# Side-chain swaps in a minibinder against a PTS subunit IIA

The target was the PTS lactose/cellobiose transporter subunit IIA from Bombilactobacillus bombi.

Target sequence: MNDKLVSIAMNIILHAGDARKLISEAGDNIANLQLNKAEKKLQSAHESILLAHKAQTNLLQKEANGENIPYSILFNHAQDTLMATTTEFNCTKQLIKLVKTFIKNKQEEDIK

Starting binder sequence: SSEIDELVDQMEDQMAKASDEAKQLLLIHLSSVIKILKEEAKDDDGEDEEEEEELIEVLEKFKDVLKKMLQ

Predicted starting complex, target first:
Amino acid sequence: MNDKLVSIAMNIILHAGDARKLISEAGDNIANLQLNKAEKKLQSAHESILLAHKAQTNLLQKEANGENIPYSILFNHAQDTLMATTTEFNCTKQLIKLVKTFIKNKQEEDIK
Amino acid sequence: SSEIDELVDQMEDQMAKASDEAKQLLLIHLSSVIKILKEEAKDDDGEDEEEEEELIEVLEKFKDVLKKMLQ
């Protein structure tokens, strides 16, 4: 039981870490106005976030079926990490929206 | 222990595929959890001591593997 829970927690953290790297690279793309590259990086980051959620879904399904899941400090850290990563993802998506609006407004000024 | 070594081998592929950033993040979390478990072991000399020591040993092995991968 403990070794399965450790493995799930480690996989969550690893997938969240991969997503955070891609989110950081998307941020670099946004800073250089490479918005299409940023969008593709965020798509890959979202896939890693989904893999992290999948790792814990099987565990949560077992709990819903009546199995006892022991408390794990590492699993709590994994959950916190995944939530922080999801927030970073959502914030970076909002940054893309902001930059797109700015570019659209500049283009409309240049036409006028 | 060979049981711990088997667990480390099973996770090694997942760790090797992960980015260096993901490995560093996992290393930080493992270190934090190990510190907490060692502090609890100092205050607890009851029935759970063997399980806590085994868990600490497993996590220390994962840290060692990650450190070697990050060289």
């Amino acid at each position: 039981m403990n070794d399965k829970l450790v493995s799930i927690a480690m996989n969550i953290i690893l997938h969240a870490g991969d997503a955070r790297k891609l989110i950081s690279e998307a941020g670099d793309n946004i800073a250089n106005l490479q918005l299409n590259k940023a969008e593709k990086k965020l798509q890959s980051a979202h896939e890693s976030i989904l893999l992290a959620h999948k790792a814990q879904t099987n565990l949560l399904q077992k709990e819903a079926n009546g199995e006892n899941i022991p408390y794990s400090i590492l699993f709590n850290h994994a959950q916190d990490t995944l939530m922080a990563t999801t927030t970073e993802f959502n914030c970076t998506k909002q940054l893309i929206k902001l930059v797109k609006t700015f570019i659209k407004n500049k283009q409309e000024e240049d036409i006028k | 222990s060979s049981e711990i070594d088997e667990l480390v081998d099973q996770m090694e592929d997942q760790m090797a595929k992960a980015s260096d950033e993901a490995k560093q993040l996992l290393l930080i979390h493992l270190s934090s959890v190990i510190k907490i478990l060692k502090e609890e072991a100092k205050d607890d000399d009851g029935e759970d001591e063997e399980e806590e020591e085994e868990l600490i040993e497993v996590l220390e092995k994962f840290k060692d593997v990650l450190k070697k991968m990050l060289q």

All structures and binding effects were computed rather than measured, and the predictions may be mistaken.

## 1. Position 18

The first swap was A to I at position 18, in the loop between the binder's first two helices, where alanine rested against target L14. The predicted effect on binding was a large loss, and the starting design remained the running best. The variant could not be placed reliably on the target, which suggested too little room beside L14 for a larger, branched side chain.

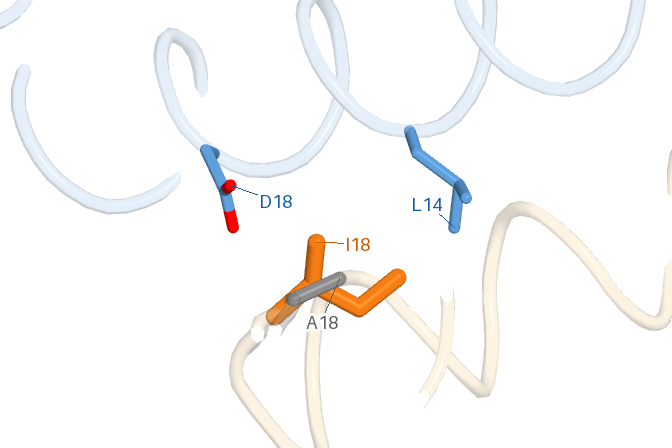
A to I at position 18, overlaid on the earlier pose near target L14 and D18, with the old side chain gray, the new one orange and target residues blue. Each close-up shows one of several predicted models, with close polar atoms joined by dashes; only those that persist from model to model count as bonds in the text.

## 2. Positions 30 and 59

This trial combined L to F at position 30 with L to H at position 59. Binder L30, in helix 2, lay against target L74, while L59, in helix 3, grazed target V6 and L74. The modelled variant appeared to be a much weaker binder and was dropped. No dependable pose emerged. Either a rigid ring at 30 or a more polar group at 59 could have disturbed this hydrophobic patch.

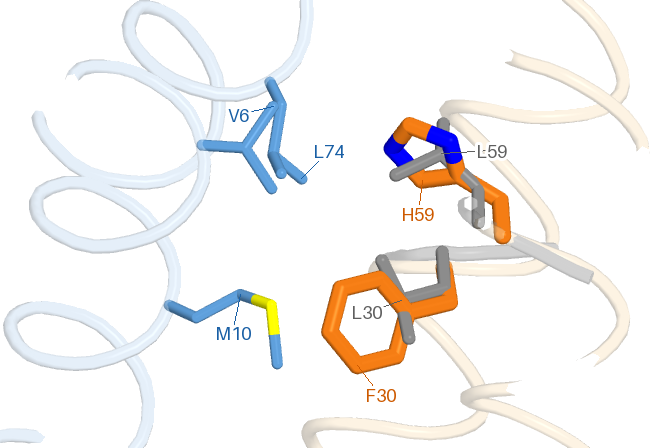
L to F at position 30 and L to H at position 59, overlaid on the earlier pose near target V6, M10 and L74.

## 3. Position 11

The swap was M to Q at position 11, in helix 1, where methionine contacted target S7, M10 and N11. Predicted binding moved upward, and the variant became the running best. Glutamine stayed against S7 and M10 and formed hydrogen bonds to S7 and N11. Its amide probably suited these polar neighbours better than methionine had, while offering similar reach.

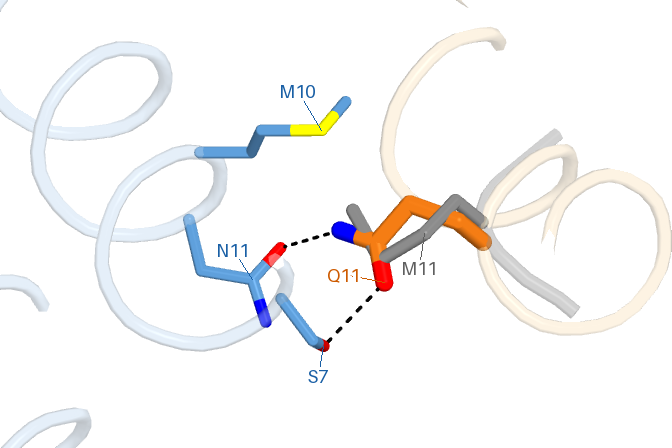
M to Q at position 11, with target S7, M10 and N11.

## 4. Position 15

Helix 1 received M to V at position 15, where methionine touched target M10. The computed affinity fell sharply, and the swap was not kept. Valine contacted target L14 instead. Binder Q11 lost its contact with M10 and its hydrogen bond to N11, although binder L59 settled against target V6. The shorter side chain probably left M10 less well covered, and valine is also less favorable in a helix.

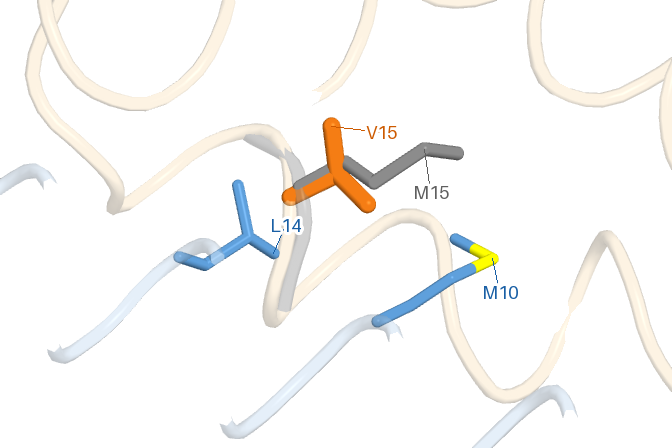
M to V at position 15, with target M10 and L14.

## 5. Position 21

The swap was E to R at position 21, near the start of helix 2, where glutamate lay against target K21. The binder was now predicted to bind much less readily, so glutamate stayed. Arginine still touched K21, and the contacts alone did not explain the loss. Charge was a plausible cause, since a positive side chain had replaced a negative one beside a lysine.

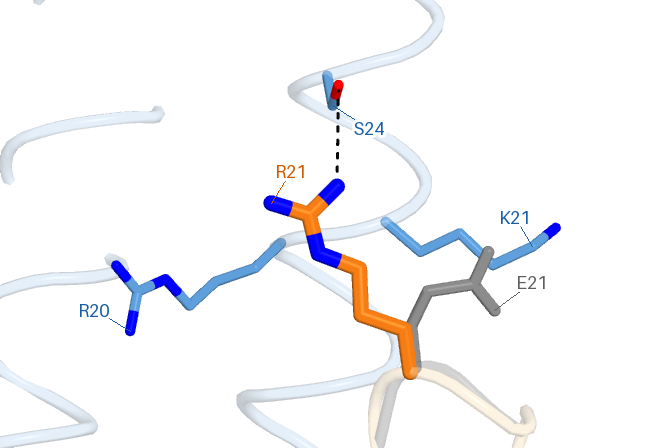
E to R at position 21, with target R20, K21 and S24.

## 6. Position 30

This trial made the single swap L to E at position 30, the helix 2 site facing target L74. The prediction was a large loss of binding, leaving the running best unchanged. The variant had no well-defined placement. A carboxylate is costly to remove from water, and the nonpolar side chain of L74 probably offered nothing in return.

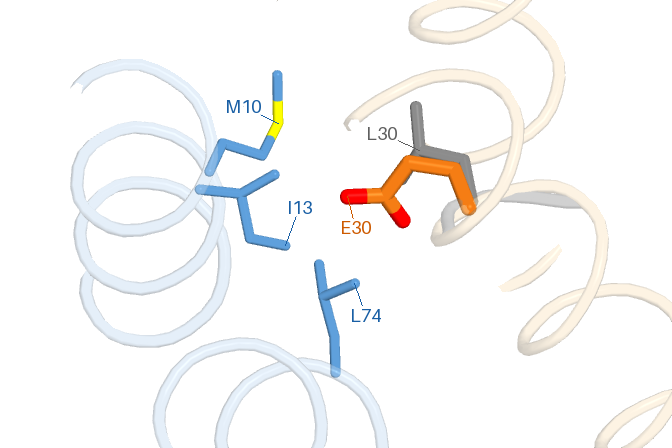
L to E at position 30, overlaid on the earlier pose near target M10, I13 and L74.

## 7. Position 22

The swap was A to L at position 22, in helix 2, where alanine sat against target L14, G17 and D18. In the model this variant seemed a far weaker binder, and it was set aside. Its position on the target was uncertain. Because G17 has no side chain, a partner helix can approach closely there, and leucine probably prevented that approach.

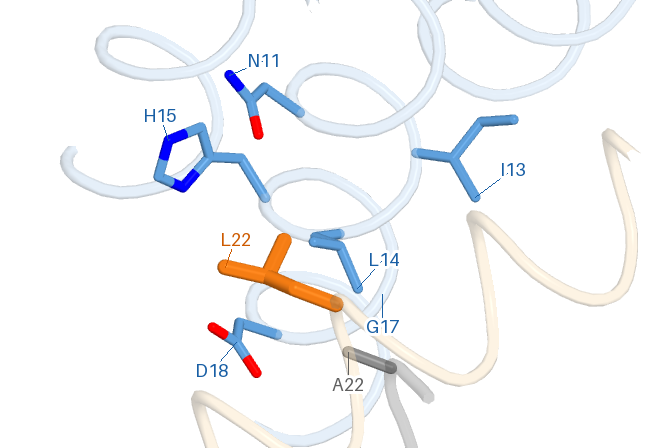
A to L at position 22, overlaid on the earlier pose near target L14, G17 and D18.

## 8. Positions 33 and 37

Helix 2 received V to M at position 33 and L to F at position 37. Valine contacted target I73, L74 and H77, while leucine only brushed I73. The direction of predicted binding was steeply downward, and neither swap was retained. No reliable complex was obtained. Both replacements were larger and may have crowded the area around I73, but their effects could not be separated.

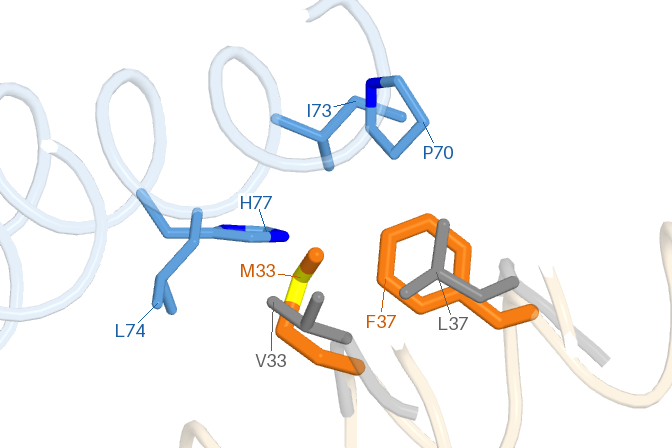
V to M at position 33 and L to F at position 37, with target P70, I73, L74 and H77.

## 9. Positions 7 and 32

This trial paired L to M at position 7 with S to L at position 32. Binder L7, in helix 1, touched target D3, and S32, in helix 2, had marginal contact with target H77. The expected affinity fell, and the pair was discarded. Methionine still touched D3 and leucine only skimmed H77, while binder H29 lost its hydrogen bond to H77. Neither swap added a contact, and the leucine may have disturbed the neighbouring histidines.

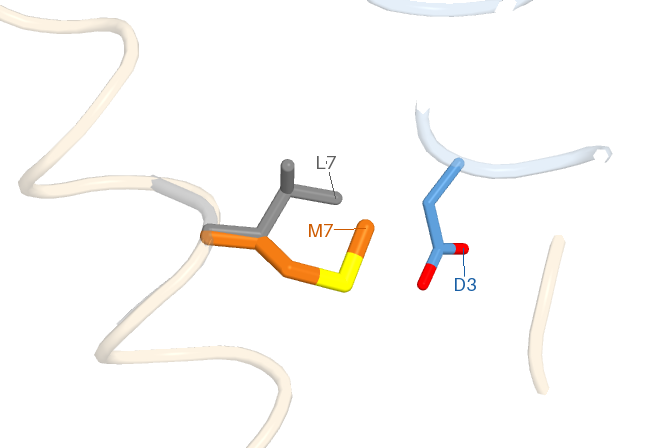
L to M at position 7, with target D3.

## 10. Positions 7 and 42

The swaps were L to F at position 7 and K to A at position 42. Leucine lay against target D3, while the lysine, in helix 2, had no persistent target contact. The binder was predicted to bind more readily, and both swaps entered the running best.

Phenylalanine kept the D3 contact and also reached target V6, while alanine made no lasting contact. Binder Q11 gave up its packing against target S7 and its hydrogen bond to N11. The ring's wider nonpolar coverage was a plausible source of the gain, although neither swap was tested alone.

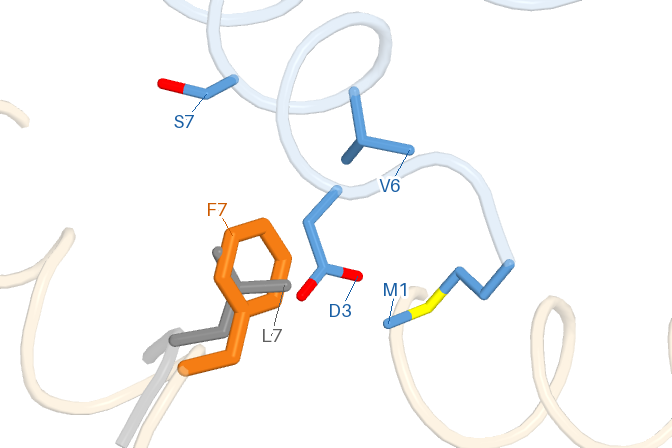
L to F at position 7, with target M1, D3, V6 and S7.

## 11. Position 30

The swap was L to Y at position 30, where leucine contacted target L74. The computed result was a large loss of binding, and leucine was retained.

Tyrosine still touched L74, but contacts shifted along helix 1. Binder Q11 lost its hydrogen bond to target S7, and binder M15 gained contact with M10. Binder Q14 exchanged packing against target N11 for a hydrogen bond to it and also touched L14. Taken with the phenylalanine and glutamate variants, this suggested that the site needed a nonpolar side chain of leucine's size and shape.

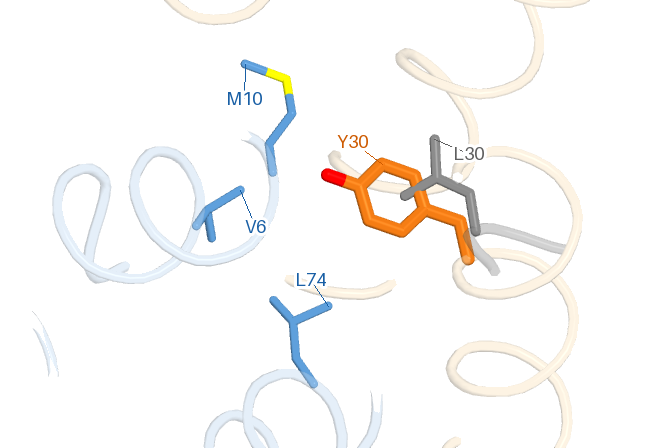
L to Y at position 30, with target V6, M10 and L74.

## 12. Positions 26 and 54

This trial combined L to R at position 26 with E to S at position 54. Binder L26, in helix 2, nestled among target M10, I13 and L14, while E54, in helix 3, grazed target M1. The modelled variant looked much weaker as a binder and was not carried forward. It lacked a trustworthy pose. A long, charged side chain in that hydrophobic cluster was the likelier cause, though the serine could have contributed.

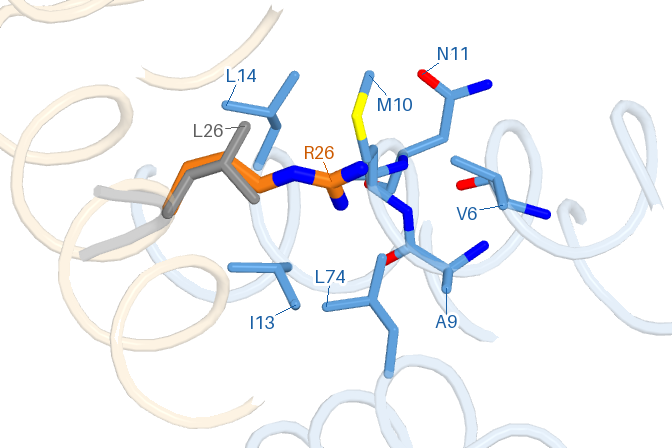
L to R at position 26, overlaid on the earlier pose near target M10, I13 and L14.

## 13. Positions 32 and 33

Adjacent helix 2 residues received S to G at position 32 and V to L at position 33. Serine lightly touched target H77, and valine contacted I73, L74 and H77. Predicted binding went sharply downward, so the running best stood. The complex could not be modelled with confidence. Glycine may have loosened the helix, or leucine may have been too long for the site. Crowding would also fit the earlier methionine at 33, but both trials included a second swap.

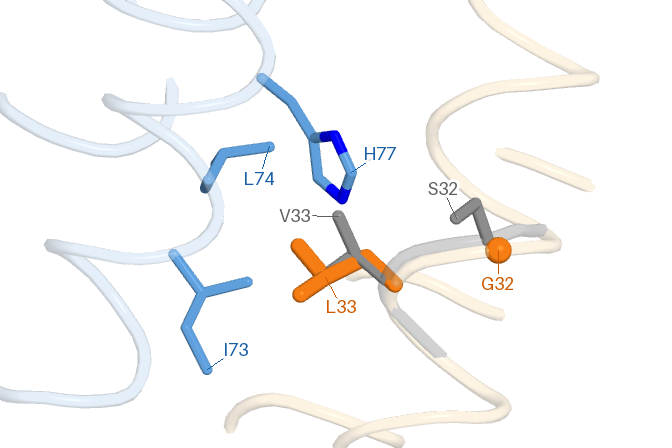
S to G at position 32 and V to L at position 33, with target I73, L74 and H77.

## 14. Positions 21 and 51

The swaps were E to N at position 21 and E to P at position 51. Binder E21 lay against target K21, and E51, in helix 3, had slight contact with target M1. The predicted affinity dropped steeply, and both swaps were rejected. No convincing placement was found. Like arginine before it, asparagine removed a negative charge beside K21. Proline, which lacks a backbone NH, could also have distorted helix 3.

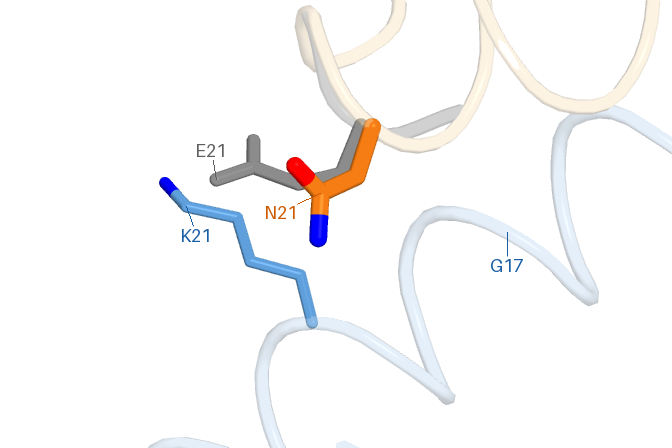
E to N at position 21, with target G17 and K21.

## 15. Position 29

The swap was H to V at position 29, in helix 2, where histidine touched target I13 and hydrogen-bonded to T81. The binder was expected to bind more readily, and this variant became the running best.

Valine kept the I13 contact without the hydrogen bond. Binder Q14, M15 and L37 gained contacts with target L14, M10 and P70, respectively, while binder Q11 lost contact with M10 and L30 with L74. A compact nonpolar residue probably fitted beside I13 well enough to outweigh the lost polar interaction.

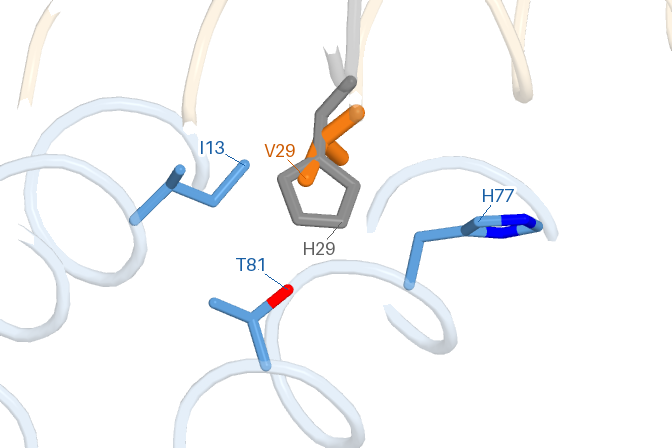
H to V at position 29, with target I13, H77 and T81.

## 16. Position 48

Helix 3 received D to W at position 48, where aspartate had no lasting contact with the target. The binding prediction was essentially unchanged, and the swap was not adopted. Tryptophan reached target N68 and P70. These contacts at the edge of the interface may have been too exposed to add much.

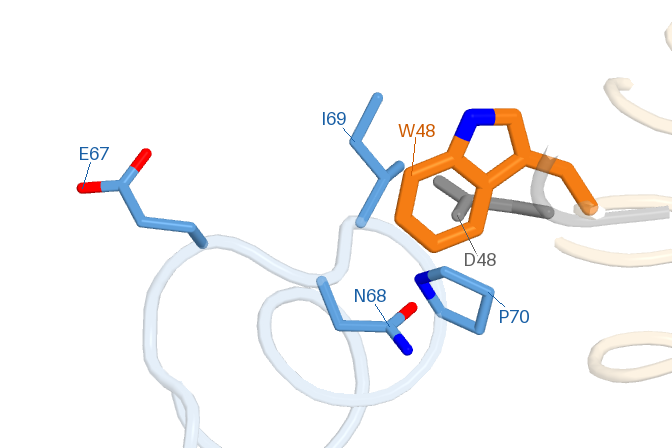
D to W at position 48, with target N68 and P70.

## 17. Positions 3 and 62

This trial paired E to R at position 3 with F to I at position 62. The glutamate, in helix 1, had no consistent target contact, while the phenylalanine, in helix 3, touched target M10. The modelled variant appeared to be a stronger binder and became the running best.

Arginine formed a salt bridge with target D3, and isoleucine kept the M10 contact. Binder Q11 regained contact with M10 and Q14 hydrogen-bonded to the backbone of target S7, while binder L37 and L55 lost contact with target P70. Complementary charge near D3 offered a reasonable explanation, but the gain belonged to the pair.

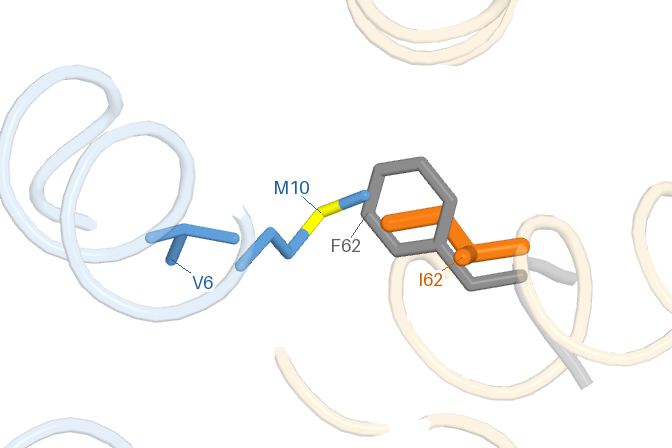
F to I at position 62, with target V6 and M10.

## 18. Position 22

The swap A to L at position 22 was repeated on the updated running best, where alanine still contacted target L14, G17 and D18. Computed binding turned strongly downward, and alanine was kept. Again no reliable pose resulted. The intervening swaps had apparently made no more room opposite G17.

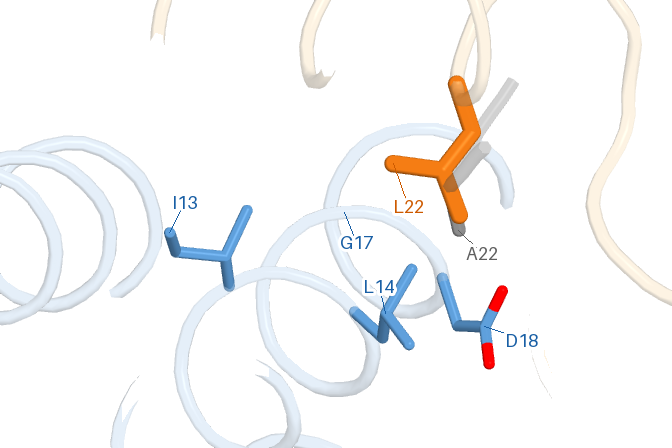
A to L at position 22, with target I13, L14, G17 and D18.

## 19. Position 62

The swap was I to T at position 62, where isoleucine lay against target M10. The predicted affinity stayed about where it was, and the running best was unchanged. Threonine still touched M10, and binder F7 gained contact with target S7. Binder Q14 lost its hydrogen bonds to the S7 backbone and to the backbone and side chain of target N11. Position 62 thus seemed to tolerate a smaller, more polar residue, and those hydrogen bonds did not appear decisive.

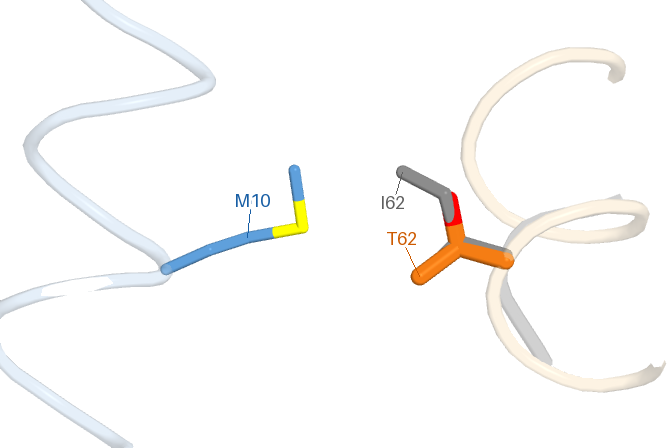
I to T at position 62, with target M10.

## Final design

The best design came from trial 17. It carried E to R at position 3, L to F at position 7, M to Q at position 11, H to V at position 29, K to A at position 42 and F to I at position 62. It was predicted to bind far better than the starting design, with a confidently modelled interface.

Final binder sequence: SSRIDEFVDQQEDQMAKASDEAKQLLLIVLSSVIKILKEEAADDDGEDEEEEEELIEVLEKIKDVLKKMLQ

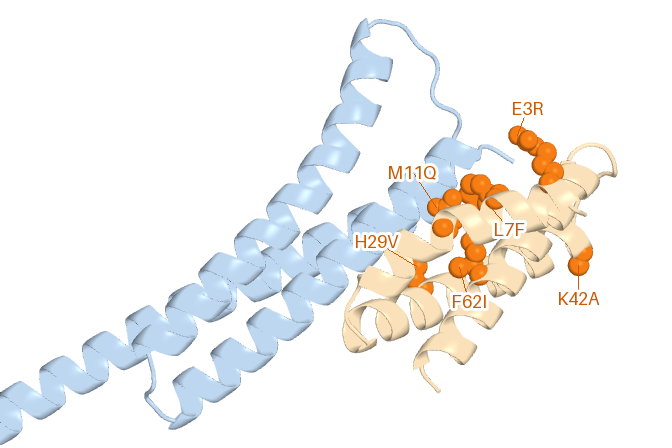
The whole final complex, with the target pale blue, the binder pale orange and side chains that differ from the start as orange spheres.

## What the predictions favored

The predictions favored a close-fitting nonpolar face on helix 2. In the final model, binder L25 contacted target I13 and T81, and L26 covered M10, I13 and L14. Binder V29 met I13 and H77, L30 met L74, and V33 met I73, L74 and H77. Valine was preferred to histidine at 29, and leucine to glutamate or tyrosine at 30. Variants with arginine at 26 or longer residues at 33 fared poorly, though each carried a second swap.

Near target L14, G17 and D18, the models favored alanine at binder positions 18 and 22, with binder S19 hydrogen-bonding to D18. Glutamate at 21 was preferred beside target K21. On helix 1, glutamine at 11 suited the polar surroundings of target S7, and methionine at 15 reached M10 where valine did not. Phenylalanine at 7, over target V6, and arginine at 3, opposite D3, each arrived in a favorable pair. Helix 3 was tolerant at 48 and 62, where extra bulk at the former or a smaller residue at the latter made little difference.

The predictions argued against bulk at 18 and 22, buried charge or aromatic rings at 30, a short branched residue at 15, and positive charge beside target K21.